# Nanobody substitutions against an Actinoplanes subtilisin inhibitor domain

Our target was a subtilisin inhibitor domain-containing protein from Actinoplanes.

Target: MIGLAATLAAVAGAAGPAAADTGDSGPRGAAHSKLTLTYQAKVVHLTCRPAGGDHPRPVQACATLRDIDGNPSRLKPGDAFCMLLYAPVTARVQGTWEGRSVRWQQTYGNSCEMARATGVLFQF

Starting nanobody, numbered sequentially: QVQLQESGGGLVQPGGSLRLSCAASGDTSFIIQTGWYRQSPGKQRELVATIDVFGGTNHVYSVKGRFTISRENAKNAWYLQMNSLKPEDTGVYYCHAALFTGRSSWGQGTQVTVSS

Modelled complex:
């Protein structure tokens, strides 16, 4: 279905064929990593090596990901205090990190818990 | 390191209002939650309100409905609007920032006095 829709989207005015940014894996354009970060209705695109995209602090975001080898499952919450309030929020990362697929999602009990676990990554 | 500067304290009559301001400087990208604490003479410092970097807020029961915490991301600043002030709200108010690293930063405090 989406594949058929993608084929139909190709009818809708394909940019140049496979000139660059057409897939989700491997090097595309100049960047070694391309990730989509999602929090609520906000979506940003992050590139690393070189750091870029529309994340407001891409250098710091890439450094955070590099420290965990591009694996968001290795994020460790810091020691900051959070009130025990239930107001769940979900964060997502998908794309490629240095040629490897990344698809990660985590629901936190509240936004403070998310903030202390993810640092700068979702501060957009 | 993050440095915090409070302003807006003072003397006010019961039922009055004050707005406290806290401005942050330094490595502010590490801030994940900010807030206000207060301390009355002879008592321990207690939480008043918090706001995290995503806008989630919490107010302790004794101030809920009277105090409102807010923040301005562009200015690295947060505020405590204090309405319907009571004598028991008297104390030194400290702004606080929790950093991703687990460290905290505190302001020097601003006096709020509510007296008839």
């Amino acid at each position: 279905m989406i594949g058929l829709a993608a084929t139909l989207a190709a009818v809708a005015g394909a940019a140049g064929p496979a000139a660059a940014d057409t897939g989700d894996s491997g090097p595309r354009g100049a960047a070694h990593s391309k990730l989509t970060l999602t929090y609520q209705a906000k979506v940003v695109h992050l590139t690393c090596r070189p750091a870029g995209g529309d994340h407001p602090r891409p250098v710091q975001a890439c450094a955070t990901l590099r420290d965990i080898d591009g694996n968001p499952s290795r994020l460790k919450p810091g020691d900051a205090f959070c009130m025990l309030l239930y107001a769940p929020v979900t964060a997502r990362v998908q794309g490629t990190w240095e040629g490897r697929s990344v698809r990660w999602q985590q629901t936190y009990g509240n936004s403070c818990e998310m903030a202390r676990a993810t640092g700068v990554l979702f501060q957009f | 390191q993050v440095q915090l500067q409070e302003s807006g304290g003072g003397l006010v009559q019961p039922g009055g209002s004050l707005r406290l301001s806290c401005a942050a400087s330094g490595d502010t990208s590490f801030i994940i939650q900010t807030g206000w604490y207060r301390q009355s003479p002879g008592k321990q410092r207690e939480l008043v309100a918090t706001i995290d970097v995503f806008g989630g807020t919490n107010h302790v029961y004794s101030v809920k409905g009277r105090f409102t915490i807010s923040r301005e991301n562009a200015k690295n600043a947060w505020y405590l609007q204090m309405n319907s002030l009571k004598p028991e709200d008297t104390g030194v108010y400290y702004c606080h920032a929790a950093l991703f690293t687990g460290r905290s930063s505190w302001g020097q405090g601003t006096q709020v006095t509510v007296s008839s």

Everything said here about structure and binding comes from computational prediction, not measurement.

## Round 1: V53I

We began with V53I in the binder's CDR2, where valine rested against target Q123. Relative to the starting design, our first incumbent, the variant was predicted to reduce binding. No reliable pose emerged, but there may have been little room for an extra carbon.

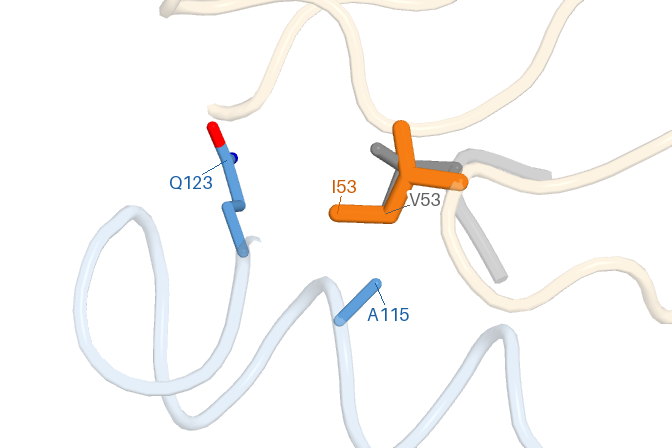
V53I near target A115 and Q123, with the old side chain gray, the new one orange and target residues blue. Each close-up shows one of several predicted models, with close polar atoms joined by dashes; the text follows the consensus of the predictions, so the two can differ.

## Round 2: D52N

Next door, D52 lay against target S111 and C112, hydrogen bonding to the serine and the cysteine's backbone. If the binder took on D52N, its engagement would likely be severely impaired. The complex could not be modelled with confidence. Asparagine loses the charge and trades an acceptor for a donor, which probably suited those partners poorly.

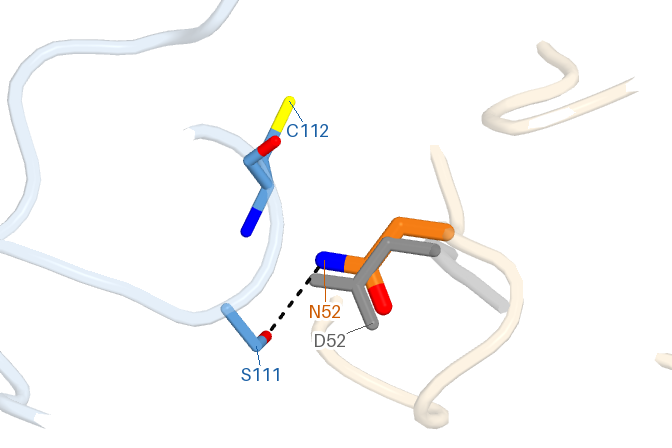
D52N beside target S111 and C112.

## Round 3: F54L

F54, also in CDR2, sat among target Y39, S111, M114, A115, F122 and Q123. Provided F54L was present, the binder's hold was predicted to tighten greatly, and this became the incumbent. Leucine kept all those neighbors and gained a backbone hydrogen bond to Y39. Perhaps the smaller side chain let the loop settle into this largely hydrophobic pocket.

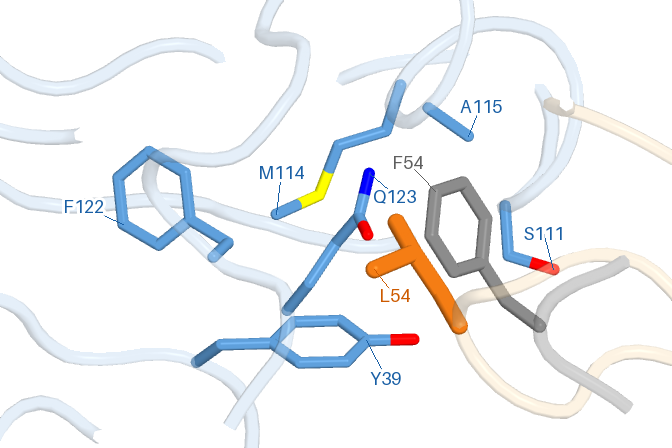
F54L among target Y39, S111, M114, A115, F122 and Q123.

## Round 4: F30M

In CDR1, F30 had no steady contact with the target. The F30M variant was expected to bind about as well as the incumbent, which stayed. Methionine found no lasting partner either, so the aromatic ring was apparently dispensable.

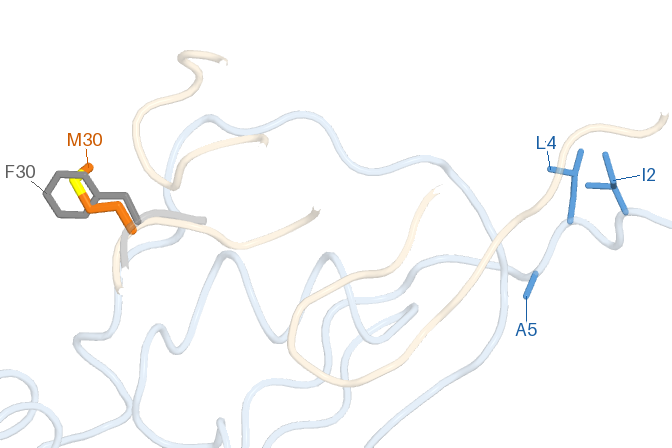
F30M with target I2, L4 and A5.

## Round 5: D27M

D27, in the same loop, also lacked a consistent target partner. For D27M, no real effect on affinity was expected, and it was not kept. Methionine likewise stayed unengaged, suggesting that charge mattered little here.

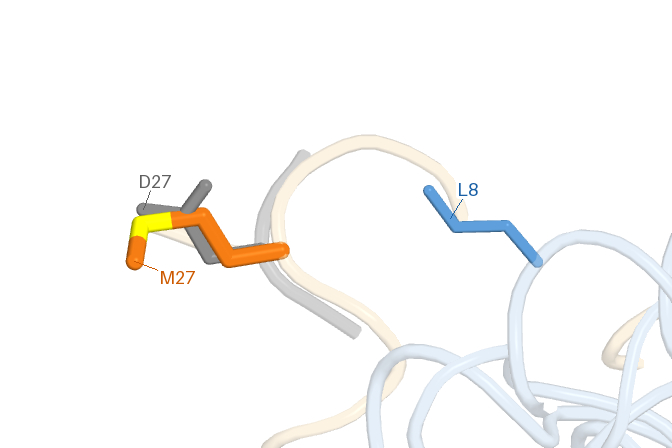
D27M with target L8.

## Round 6: L54I

L54I rearranged the side chain lodged between target Y39, M114, F122 and their neighbors. Introduced into this binder, it was a major predicted setback, with no trustworthy pose. Isoleucine matches leucine in size but branches at the beta carbon, next to the backbone, so shape was the likely problem.

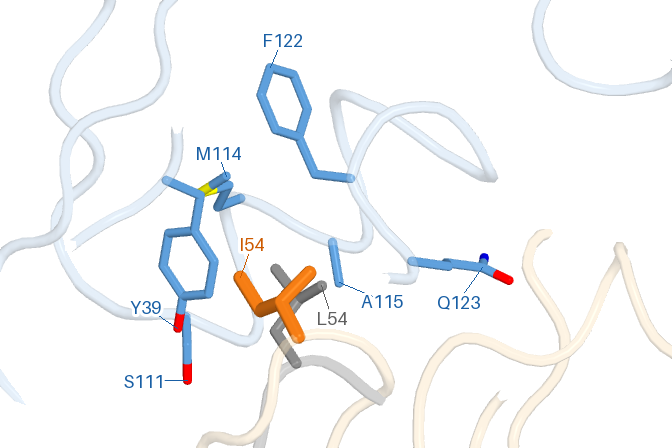
L54I in the site formed by target Y39, S111, M114, A115, F122 and Q123.

## Round 7: L54V

L54V shortened the leucine in that same pocket. What it did to predicted binding was reduce it sharply. Valine kept the backbone hydrogen bond to target Y39 but no longer reached F122, while binder I32 lost target A115 and binder F100 lost target R116. A short, beta-branched residue seemingly underfilled the pocket and unsettled other contacts.

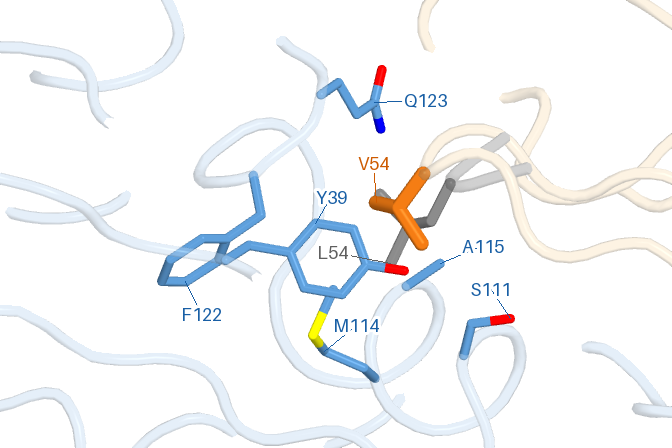
L54V surrounded by target Y39, S111, M114, A115, F122 and Q123.

## Round 8: F30L

F30L returned to the CDR1 phenylalanine with no stable partner. If the binder took it on, engagement would likely be preserved, and the incumbent stood. Leucine, like methionine, made no persistent contact, consistent with a position outside the interface.

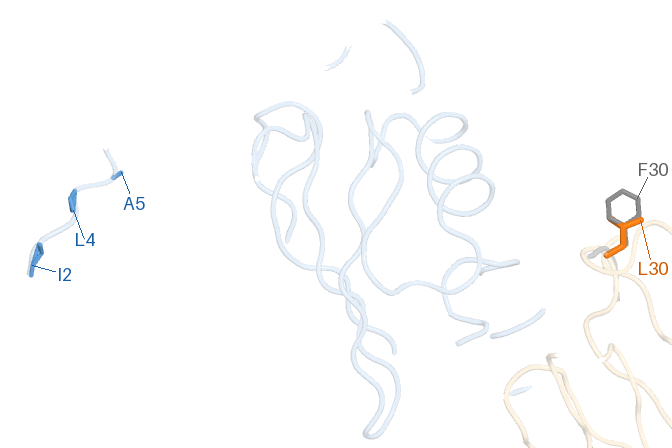
F30L with target I2, L4 and A5.

## Round 9: Q33V

Q33 in CDR1 had hydrogen bonded to the backbone of target F81 at the start, but in the incumbent it simply leaned on target C112. With Q33V present, the modelled hold tightened, and the substitution joined F54L. Valine touched the same cysteine, so the contacts alone did not explain the gain. A compact nonpolar group may have been easier to bury than an unpaired amide.

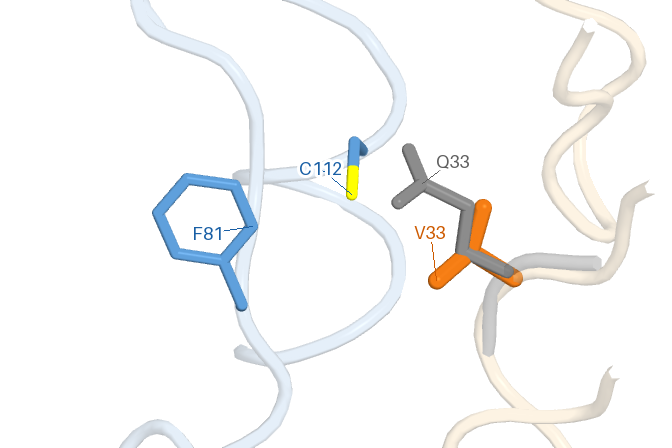
Q33V near target F81 and C112.

## Round 10: L54W

L54W put the largest side chain where leucine nestled against target Y39, M114, F122 and the residues around them. The variant was expected to bind far less tightly than the incumbent. Its placement was uncertain, and the indole was plausibly too bulky for a pocket that already preferred leucine to phenylalanine.

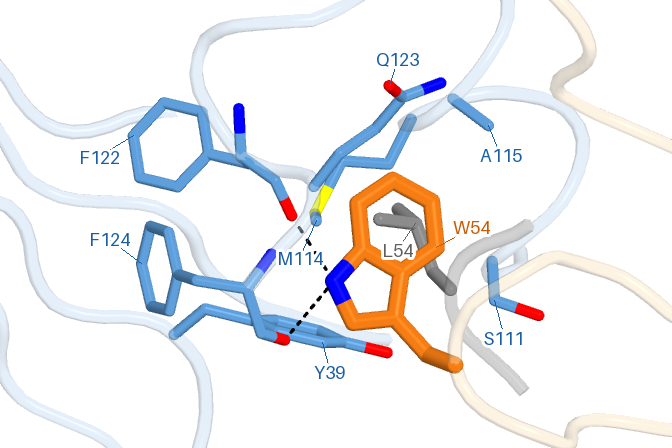
L54W among target Y39, S111, M114, A115, F122, Q123 and F124.

## Round 11: S29A+I32Y

In CDR1, S29 grazed target R57 and Q123, while I32 sat against target A80, A115 and R116. The predicted effect of S29A+I32Y on affinity was strongly detrimental.

A29 had no steady partner. Y32 hydrogen bonded to the backbone of target F81 and touched C112, A115 and R116, and the pose shifted. Binder N58 gained target M83, and binder H96 and A98 met F81, but binder F100 lost target G78 and its backbone bond to D79. Tyrosine's bulk may have displaced the binder, though neither substitution was tested alone.

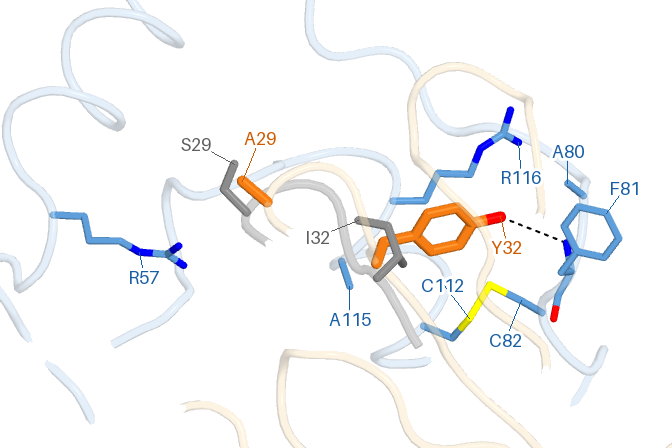
I32Y and S29A with target R57, A80, F81, C82, C112, A115 and R116.

## Round 12: G56R+N58S

In CDR2, G56 brushed target S111 and N58 lay on target L85. Together, G56R+N58S made a large predicted setback, leaving no dependable pose. Arginine might have crowded a close approach, or serine might have covered L85 poorly; we could not separate the two.

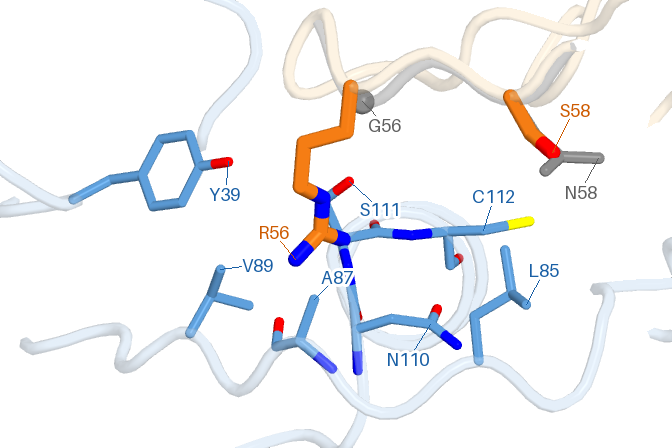
G56R+N58S laid onto the earlier design's pose, with target Y39, L85, A87, V89, N110, S111 and C112.

## Round 13: I32G

I32G removed the side chain that spanned target A80, A115 and R116. Predicted binding fell steeply relative to the incumbent. The variant had no well-defined position on the target, probably because glycine gave up hydrophobic packing and made CDR1 more flexible.

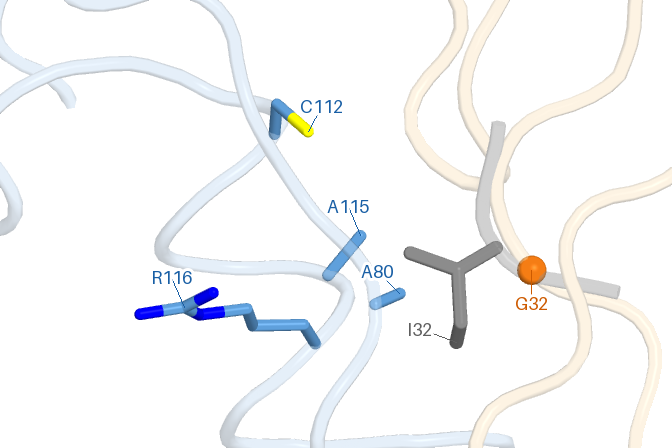
I32G beside target A80, C112, A115 and R116.

## Round 14: I31V

The adjacent I31 only skimmed target Q123. If the binder took on I31V, engagement would likely stay about the same, so the incumbent remained. Valine made the same glancing contact, suggesting the missing carbon had done little.

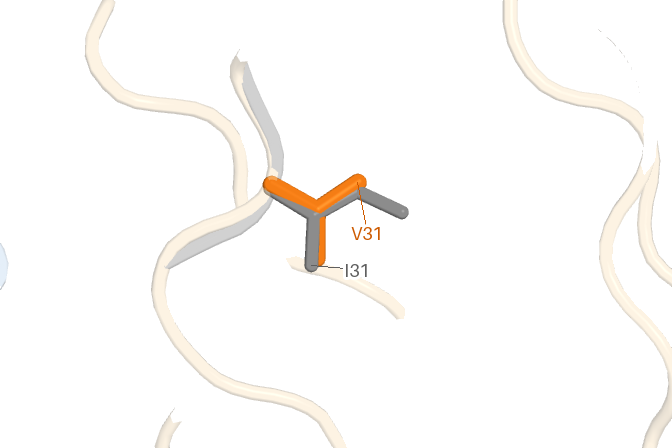
I31V, with no target residue close enough to draw.

## Round 15: S29D

S29D placed a negative charge where serine lightly touched target R57 and Q123. With it present, the binder's grip was predicted to hold steady, and it was not carried forward. Aspartate did form a salt bridge with R57, but at the edge of the interface, competition from water may have cancelled the benefit.

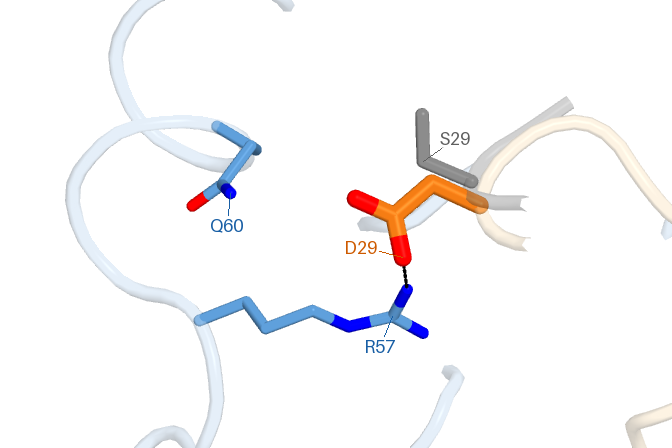
S29D near target R57 and Q60.

## Round 16: S29G+F100V

S29G+F100V changed that peripheral serine along with F100 in CDR3, which covered target P77, G78 and R116 and shared a backbone hydrogen bond with D79. The variant was expected to bind less tightly than the incumbent.

G29 still grazed R57 and Q123. V100 made backbone bonds to D79 and A80 but lacked the ring's packing. Elsewhere, binder N76 gained a hydrogen bond to target R57, and binder V33 lost target C112. Losing the ring was a plausible cause, though it was not isolated.

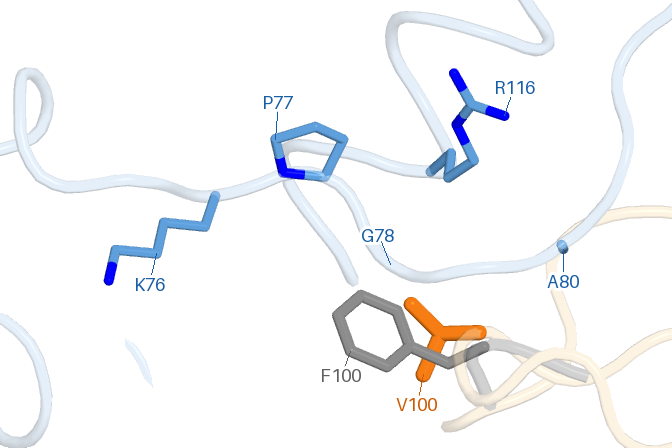
F100V with target K76, P77, G78, A80 and R116.

## Round 17: N58Y+A98G

N58 in CDR2 rested on target L85, and A98 in CDR3 just reached target A80. The predicted effect of N58Y+A98G on affinity was beneficial, and both were kept. Y58 covered M83 as well as L85, while G98 remained marginal to A80. An aromatic ring should suit those hydrophobic side chains, but glycine may also have helped by letting CDR3 adjust.

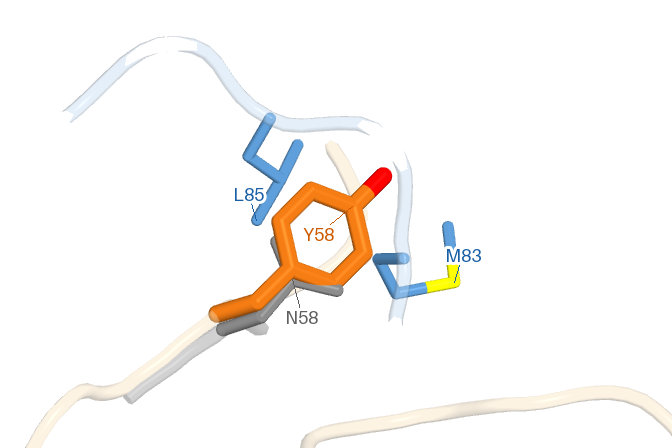
N58Y beside target M83 and L85.

## The design with Q33V+F54L+N58Y+A98G

The best design overall carried these four substitutions. It had a confidently modelled interface and was predicted to bind far better than the start.

Final nanobody: QVQLQESGGGLVQPGGSLRLSCAASGDTSFIIVTGWYRQSPGKQRELVATIDVLGGTYHVYSVKGRFTISRENAKNAWYLQMNSLKPEDTGVYYCHAGLFTGRSSWGQGTQVTVSS

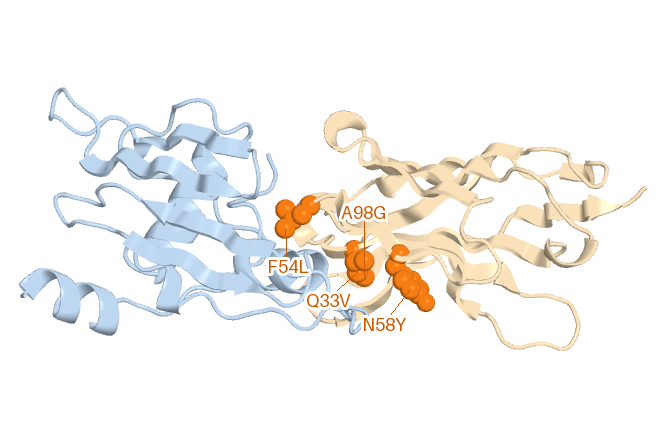
The whole final complex, with the target pale blue, the binder pale orange and side chains that differ from the start as orange spheres.

## What this target wants

The predictions favored a closely fitted CDR2. Binder position 54 wanted leucine in the pocket lined by target Y39, M114 and F122, with phenylalanine a distant second. Position 52 wanted aspartate for target S111 and C112, and position 53 preferred valine beside Q123. Binder G56 offered its backbone to S111.

Around that core, the models favored nonpolar packing: binder I32 against target A80, A115 and R116, V33 on C112, and framework L47 on M83. Tyrosine at 58, over M83 and L85, was favored together with glycine at 98. Binder F100 seemed worth keeping, with its ring on P77 and G78 and its backbone paired with D79.

The predictions argued against isoleucine, valine or tryptophan at 54, isoleucine at 53, asparagine at 52, glycine at 32, and the pairs S29A+I32Y, G56R+N58S and S29G+F100V. Single substitutions at 27, 29, 30 and 31 made little difference. Extra polar contacts did not guarantee better predicted binding; side chains that fitted the central surface appeared to matter more.